A lysine on a loop of the target, Clostridial inosine-5'-monophosphate dehydrogenase, sat between the heavy chain (HC) and light chain (LC) of the starting antibody Fv. All structures here were computed, and every outcome was a prediction from those models rather than a measurement.

Target: MILARDIMTTDVVVVHPDDRVGDVVQLFVQEGVTSAVVIDKEGKIKGIITDGDIMAAVRQRRPVFVDLFNSLFVLEDNNDLTTKVQFLTPRPVKDIMTRRVIAVGEDASIAEIAGLMTDHKIKQVPVVREGQLIGLVRRHDIVQAVARNAT

Starting Fv: VH: QVQLVQSGGEVKKPGASVKVSCKASGYTFTKHAISWVRQAPGQGLEWMGWIRPQYGDTNYEQKFQGRVTMTTDTSTGTAYMELRSLTSDDTAVYYCAREPKLEPGYWLDPVMDVWGQGTTVTVSS VL: DIQLTQSPDSLAVSLGERATINCKSSQSLFLFVKKKNSLAWYQQKPGQPPKLLIYWADTRESGVPDRFSGSGSGTDFTLTISSLQAEDVAVYYCQQYFSDSDTFGGGTKVDIK

Modelled complex:
Amino acid sequence: MILARDIMTTDVVVVHPDDRVGDVVQLFVQEGVTSAVVIDKEGKIKGIITDGDIMAAVRQRRPVFVDLFNSLFVLEDNNDLTTKVQFLTPRPVKDIMTRRVIAVGEDASIAEIAGLMTDHKIKQVPVVREGQLIGLVRRHDIVQAVARNAT
Amino acid sequence: QVQLVQSGGEVKKPGASVKVSCKASGYTFTKHAISWVRQAPGQGLEWMGWIRPQYGDTNYEQKFQGRVTMTTDTSTGTAYMELRSLTSDDTAVYYCAREPKLEPGYWLDPVMDVWGQGTTVTVSS
Amino acid sequence: DIQLTQSPDSLAVSLGERATINCKSSQSLFLFVKKKNSLAWYQQKPGQPPKLLIYWADTRESGVPDRFSGSGSGTDFTLTISSLQAEDVAVYYCQQYFSDSDTFGGGTKVDIK
Repeated sequence: MILARDIMTTDVVVVHPDDRVGDVVQLFVQEGVTSAVVIDKEGKIKGIITDGDIMAAVRQRRPVFVDLFNSLFVLEDNNDLTTKVQFLTPRPVKDIMTRRVIAVGEDASIAEIAGLMTDHKIKQVPVVREGQLIGLVRRHDIVQAVARNAT
Repeated sequence: QVQLVQSGGEVKKPGASVKVSCKASGYTFTKHAISWVRQAPGQGLEWMGWIRPQYGDTNYEQKFQGRVTMTTDTSTGTAYMELRSLTSDDTAVYYCAREPKLEPGYWLDPVMDVWGQGTTVTVSS
Repeated sequence: DIQLTQSPDSLAVSLGERATINCKSSQSLFLFVKKKNSLAWYQQKPGQPPKLLIYWADTRESGVPDRFSGSGSGTDFTLTISSLQAEDVAVYYCQQYFSDSDTFGGGTKVDIK
């Protein structure tokens, strides 16, 4: 039986709820990842922050209206992604992260993990021991484990 | 040269407040949290709390919750700690100390690498 | 709350001899994702602020002499001074930063015998 601890990565990209979104974006680029697990100093999971969470926060910005020369003008934010990301830069991770995290114990089977990913439409499942994050199982890790055992 | 310079010693009466300043220099003030630690005469070190200058968010030790206020002035690079409702048990040397740089993925190195010279607060009479 | 217990309370060691200071935590300080223990050691000489010696239980701060070393894991930690010098007379404190509420051990006074 293949378990979470057999296939998980232990080099998990992590951030703190009080980290700035701007620095997290830079961390994503530096590490080549699209998400990070949000933990406190004790390693307890507080959430997950993804590139999708960041994009959703960018979408929520409202247009600005101004009245000029008896005409109503819309000051478009011009759809400039750089400008939108700059407004997010000082915000803490806890303001935009996904708070409900589906995690498993280290003895969870690969089948259980795959089921969770499918049922909840998630790409990654954190692994915990004694209430602390110890690893991460990605969809790719499951595929690799299946391929190795099919031969 | 990274340095924290604290305000001078103070003598206070019971029931008063004290506000200690800590002027930082030689580094980017907003990139590091500031902790406050006190030491009563002949006693060990007691952590009081920290402040992050960038957001002004704080974390106070439970014992001081409601009596302590930590603030910063980022334009001058100065941290402040105010302790209210003083008693003789508050007689101590008060230190500010810098924590490591606040960056994602590196926040797990929270030690106090640079300390101020200390400010003696005496509560009597 | 995490409590730190240092032993002994005081220690007298001959010059050039090994001094050993223990710190015991009420719970594990091991952070699995970093594979490190959230424990530091400080030296405080009379009339001076504390000085950082060791962090992550075993990593020496820049400028700290090689005779200082840290070891241990989980709940039991040790600071070792391999060859005590006159300038090493001080009080030594351990500190945990595993929880949001940092705490210090009670201190160990090191004197020359």

Numbering ran sequentially along each chain, not by an antibody scheme.

## Round 1

HC p.Pro110Ile came with LC p.Phe30Leu. The proline grazed that lysine, target Lys41, and the phenylalanine's backbone hydrogen-bonded to target Gln132. Predicted binding rose, making this the incumbent. Both contacts persisted, leaving the gain unexplained.

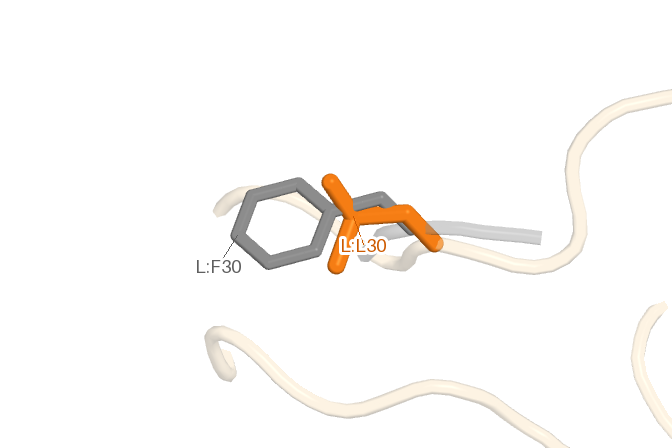
LC p.Phe30Leu, with the old side chain gray and the new orange; target residues, blue elsewhere, lay too far away to draw. The close-ups each come from a single predicted structure, whose polar contacts are dashed; the description keeps to bonds found in a majority of the models.

## Round 2

LC p.Leu31Gly accompanied LC p.Tyr97Leu. Leu31 brushed target Lys41, Glu42, Gly43 and Gln132, while Tyr97's backbone bonded to Lys41. The pair was predicted to be strongly unfavorable for binding. No reliable pose emerged; glycine may have loosened CDR-L1, or leucine supported CDR-L3 poorly.

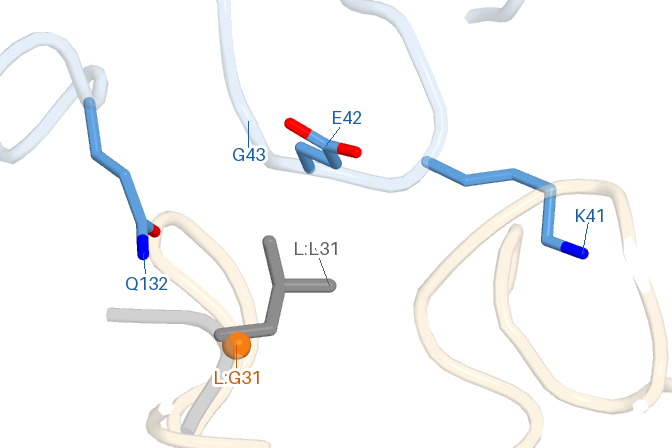
LC p.Leu31Gly, overlaid on the earlier pose, near target Lys41, Glu42, Gly43 and Gln132.

## Round 3

LC p.Tyr97Ser changed the same backbone partner of target Lys41, and LC p.Asp102Lys replaced a residue by then lacking steady contact. The modelled complex was much less stable, and its geometry uncertain. Lost bulk at 97 or a positive charge near Lys41 could have been responsible.

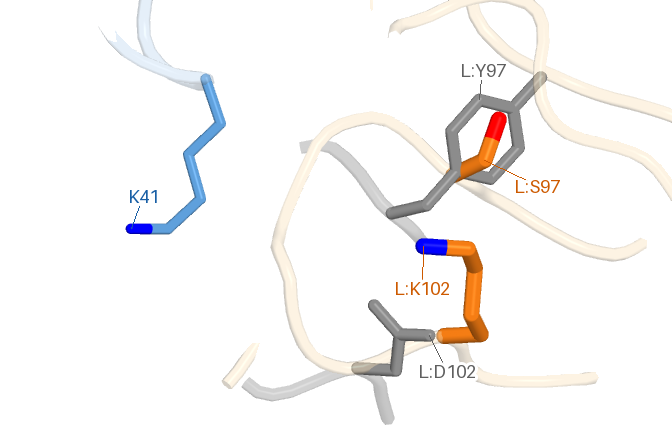
LC p.Tyr97Ser and p.Asp102Lys with target Lys41.

## Round 4

LC p.Leu31Ile joined LC p.Phe32Asp. Leu31 made only glancing contacts, but Phe32 lay against target Glu130, Gln132 and Ile134, its backbone bonded to Gln132. The variant was expected to bind far worse and could not be placed reliably. Aspartate plausibly sacrificed packing while bringing negative charge toward Glu130.

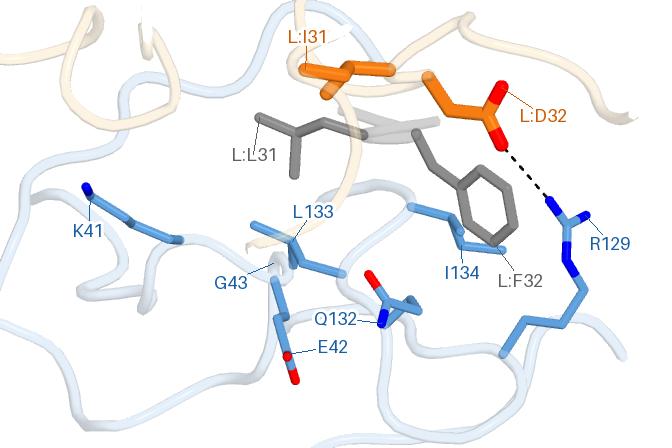
LC p.Phe32Asp and p.Leu31Ile near target Lys41, Glu42, Gln132 and Ile134.

## Round 5

LC p.Phe32Asp returned with LC p.Val33Ile, whose valine rested on target Leu133. Computed binding fell steeply, again without a trustworthy pose. The aspartate, shared with round 4, was the likelier cause.

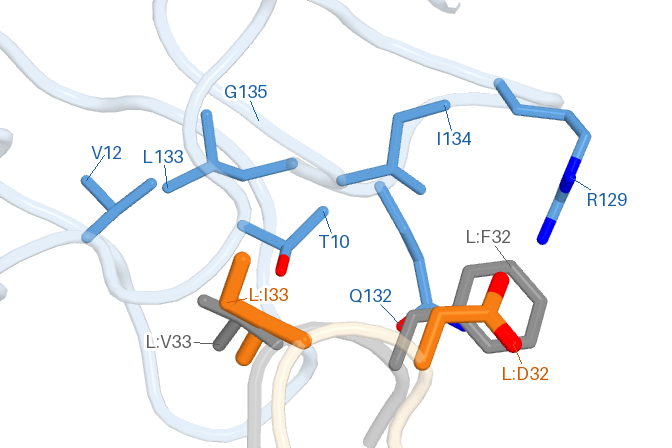
LC p.Val33Ile and p.Phe32Asp near target Val12, Gln132, Leu133 and Ile134.

## Round 6

HC p.Pro104Ile, where proline lay against target Asp23 and Leu27, was paired with LC p.Leu31Ile at the lightly touching leucine. The edits were about neutral for predicted binding and were dropped. HC Ile104 additionally reached target Val15, Asp19 and Val24, and LC Ile31 settled against Glu42. The wider contact brought no evident benefit, but tolerance of Ile31 further implicated the aspartate in round 4.

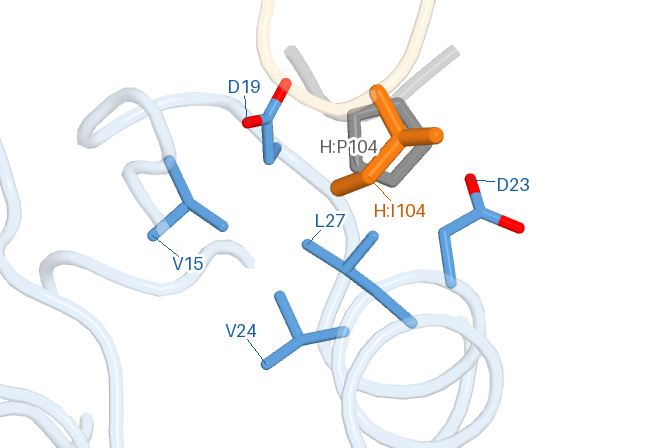
HC p.Pro104Ile with target Val15, Asp19, Asp23, Val24 and Leu27.

## Round 7

LC p.Phe32Leu replaced the ring against target Glu130, Gln132 and Ile134, and LC p.Tyr97Met the residue bonded to Lys41. The modelled complex was about as stable as the incumbent, which stayed. Both backbone bonds survived, and Leu32 still covered Gln132 and Ile134. Apparently neither position strictly required a ring.

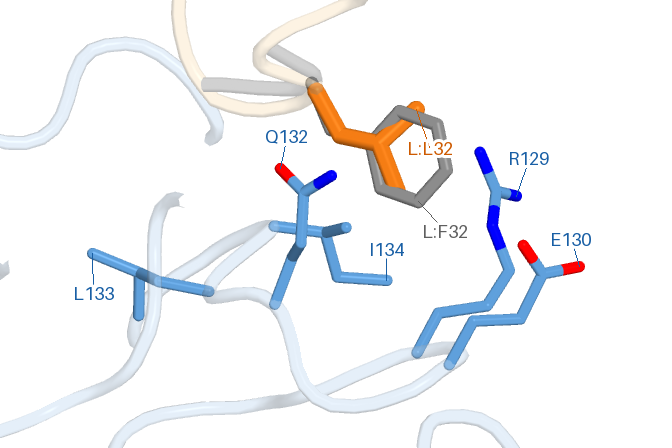
LC p.Phe32Leu near target Glu130, Gln132 and Ile134.

## Round 8

HC p.Pro100Gly, at a residue without steady target contact, accompanied LC p.Phe32Asp, again removing the ring from target Ile134. The model expected far weaker binding and offered no dependable pose. Glycine might have relaxed CDR-H3, but Asp32 had now fared badly with three different partners.

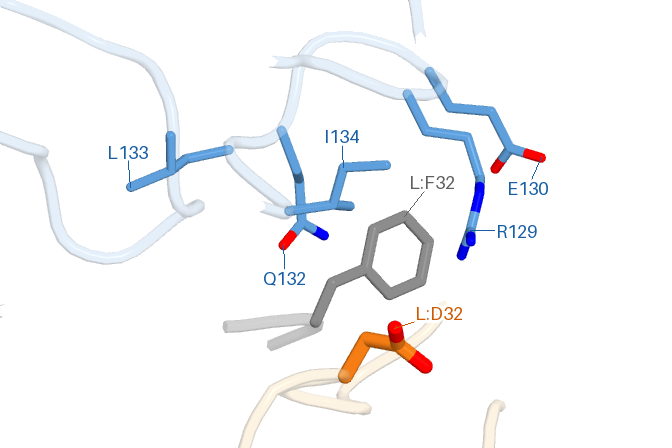
LC p.Phe32Asp, overlaid on the earlier pose, near target Glu130, Gln132 and Ile134.

## Round 9

LC p.Phe32Tyr and LC p.Val33Ile altered the neighbors covering target Glu130, Gln132, Leu133 and Ile134. Predicted binding moved upward, giving a new incumbent. Tyr32 kept the old contacts and hydrogen-bonded to Glu130, while Ile33 extended from Leu133 to target Val12 and Ile134. Across the interface, HC Gln54 regained a hydrogen bond to target Arg20. The added hydroxyl and fuller hydrophobic packing could both have helped.

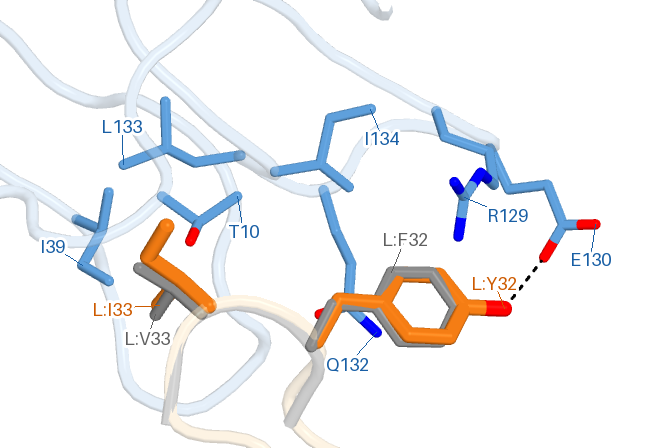
LC p.Phe32Tyr and p.Val33Ile near target Glu130, Gln132, Leu133 and Ile134.

## Round 10

LC p.Ile33Phe enlarged the side chain on target Val12, Leu133 and Ile134, and LC p.Tyr97Phe removed the hydroxyl from Lys41's backbone partner. The combination was computed to be highly unfavorable, with no credible pose. Since methionine had been tolerated at 97 without a hydroxyl, crowding at 33 seemed likelier.

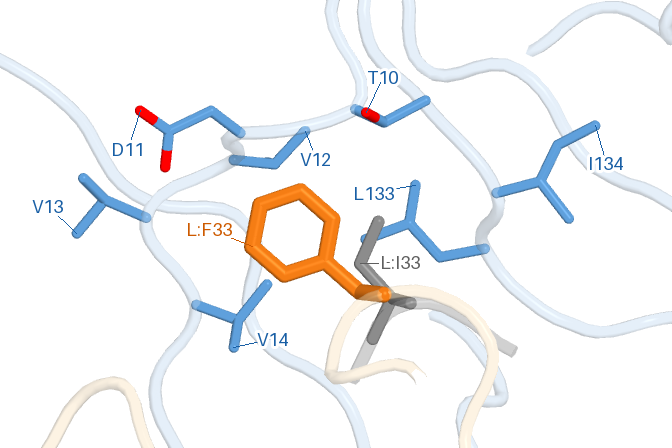
LC p.Ile33Phe, overlaid on the earlier pose, near target Val12, Val14, Leu133 and Ile134.

## Round 11

HC p.Lys31Asp and HC p.Gln54Tyr both faced target Arg20: the lysine brought a like charge close, while the glutamine packed against it and hydrogen-bonded. The modelled complex became more stable and took over as incumbent. Asp31 formed a salt bridge with Arg20, and Tyr54 covered Arg20 and target Pro90. HC Tyr55 gave up packing on those residues and replaced HC Arg52 in bonding to target Asp18's backbone. Turning repulsion into attraction probably helped, though neither edit was tested alone.

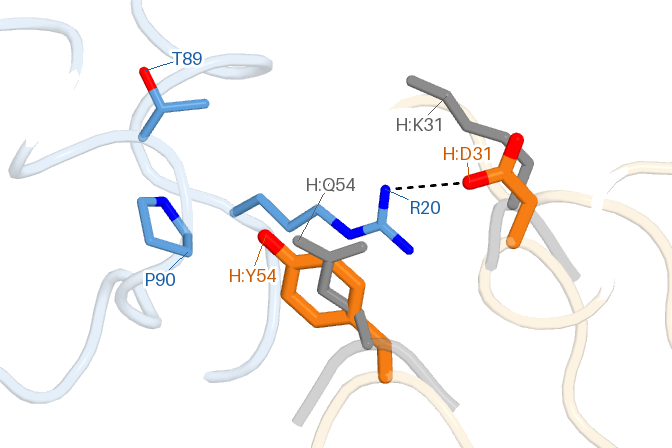
HC p.Gln54Tyr and p.Lys31Asp with target Arg20, Thr89 and Pro90.

## Round 12

HC p.Glu103Thr came with HC p.Gly105Leu. The glutamate had no steady partner; the glycine skimmed target Val14, Val15 and Asp19. Binding was expected to be much the same, so the incumbent stood. Thr103 only brushed Asp19, and Leu105 target Leu27 and Gln30, probably too lightly to matter.

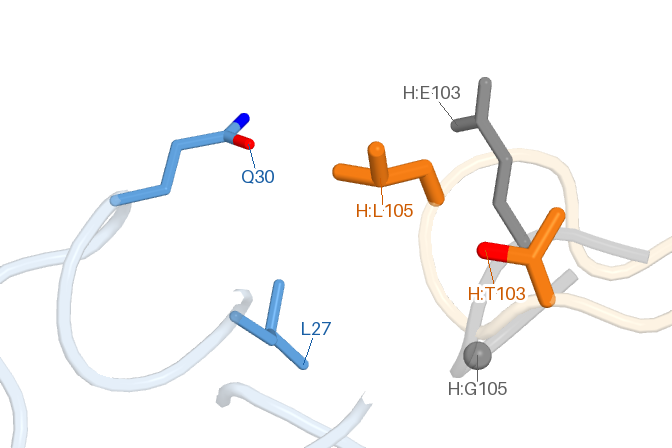
HC p.Gly105Leu and p.Glu103Thr near target Leu27 and Gln30, with the old binder overlaid on the new pose.

## Round 13

HC p.Glu103Thr recurred with HC p.Asp109Tyr, replacing a salt bridge partner of target Lys41. Predicted binding hardly moved, and neither edit was kept. Thr103 again grazed target Asp19, Tyr109 found no steady contact, and HC Asp31's bridge to target Arg20 also disappeared. The contacts did not explain why these losses cost so little.

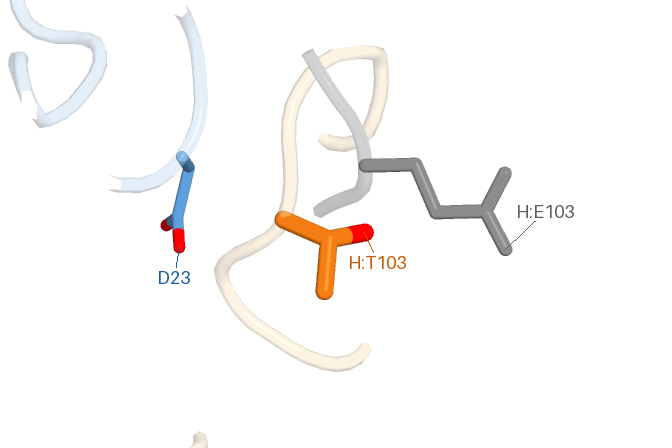
HC p.Glu103Thr with target Asp23.

## Round 14

HC p.Tyr54Gln withdrew the ring from target Arg20 and Pro90, while LC p.Phe98Tyr added a hydroxyl to the ring against target Glu42. The pair was very unfavorable for predicted binding and yielded no convincing pose. Gln54 had served earlier incumbents, casting suspicion on Tyr98, although lost packing at 54 may have contributed.

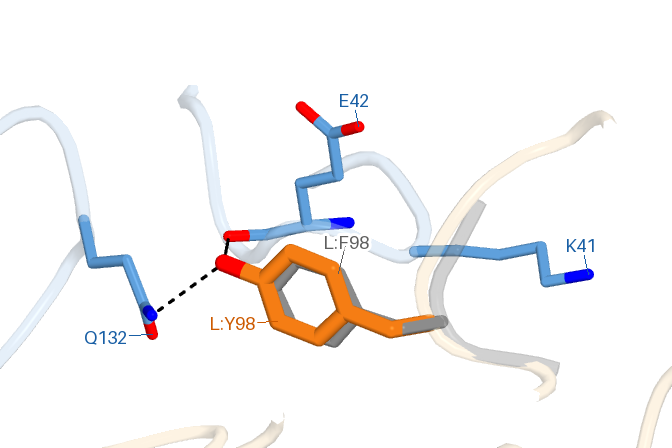
LC p.Phe98Tyr near target Lys41, Glu42 and Gln132.

## Round 15

HC p.Tyr54Ala removed the same ring from target Arg20 and Pro90, and LC p.Tyr32Glu replaced the tyrosine bonded to target Glu130. The computed complex was far less stable. Ala54 made no steady contact. Glu32 retained the Gln132 and Ile134 contacts but traded the Glu130 bond for a salt bridge to target Arg129, while LC Lys34 reached target Val14. These additions apparently could not offset the losses.

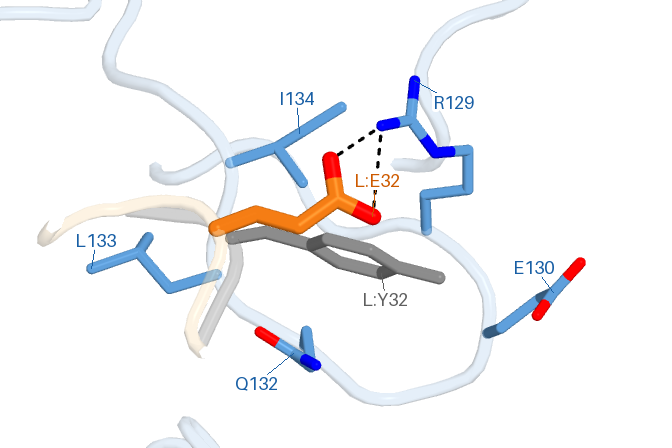
LC p.Tyr32Glu near target Arg129, Glu130, Gln132 and Ile134.

## The final design

The round 11 design was best overall, with a confidently modelled interface and predicted binding far above the start. It carried HC p.Lys31Asp, p.Gln54Tyr and p.Pro110Ile, and LC p.Phe30Leu, p.Phe32Tyr and p.Val33Ile.

Final Fv: VH: QVQLVQSGGEVKKPGASVKVSCKASGYTFTDHAISWVRQAPGQGLEWMGWIRPYYGDTNYEQKFQGRVTMTTDTSTGTAYMELRSLTSDDTAVYYCAREPKLEPGYWLDIVMDVWGQGTTVTVSS VL: DIQLTQSPDSLAVSLGERATINCKSSQSLLLYIKKKNSLAWYQQKPGQPPKLLIYWADTRESGVPDRFSGSGSGTDFTLTISSLQAEDVAVYYCQQYFSDSDTFGGGTKVDIK

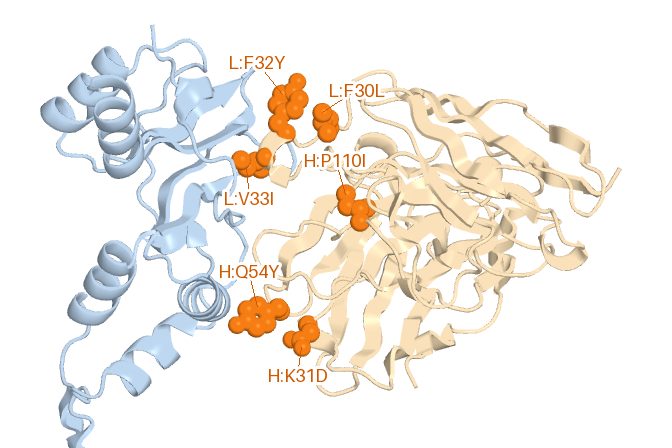
The final complex, with the target pale blue, the binder pale orange and the changed side chains as orange spheres.

## What the target wanted

The predictions favored tyrosine at LC 32, covering target Gln132 and Ile134 and bonding to Glu130, beside isoleucine at LC 33 on the hydrophobic patch of Val12, Val14, Leu133 and Ile134. At target Arg20 they favored an acid at HC 31 together with an aromatic at HC 54 reaching Pro90.

Between these regions, HC Trp107 and the backbones of LC 97 and 99 held target Lys41, with LC Phe98 against Glu42. The salt bridge from HC Asp109 appeared dispensable, and extra bulk at HC 104 or 105 brought no predicted gain.

The clearest thing to avoid was an acid at LC 32, especially aspartate. Phenylalanine at LC 33, glycine at LC 31, tyrosine at LC 98 and loss of the HC 54 ring also warranted caution, as did leucine or serine at LC 97 and lysine at LC 102, though each was tested only alongside another edit.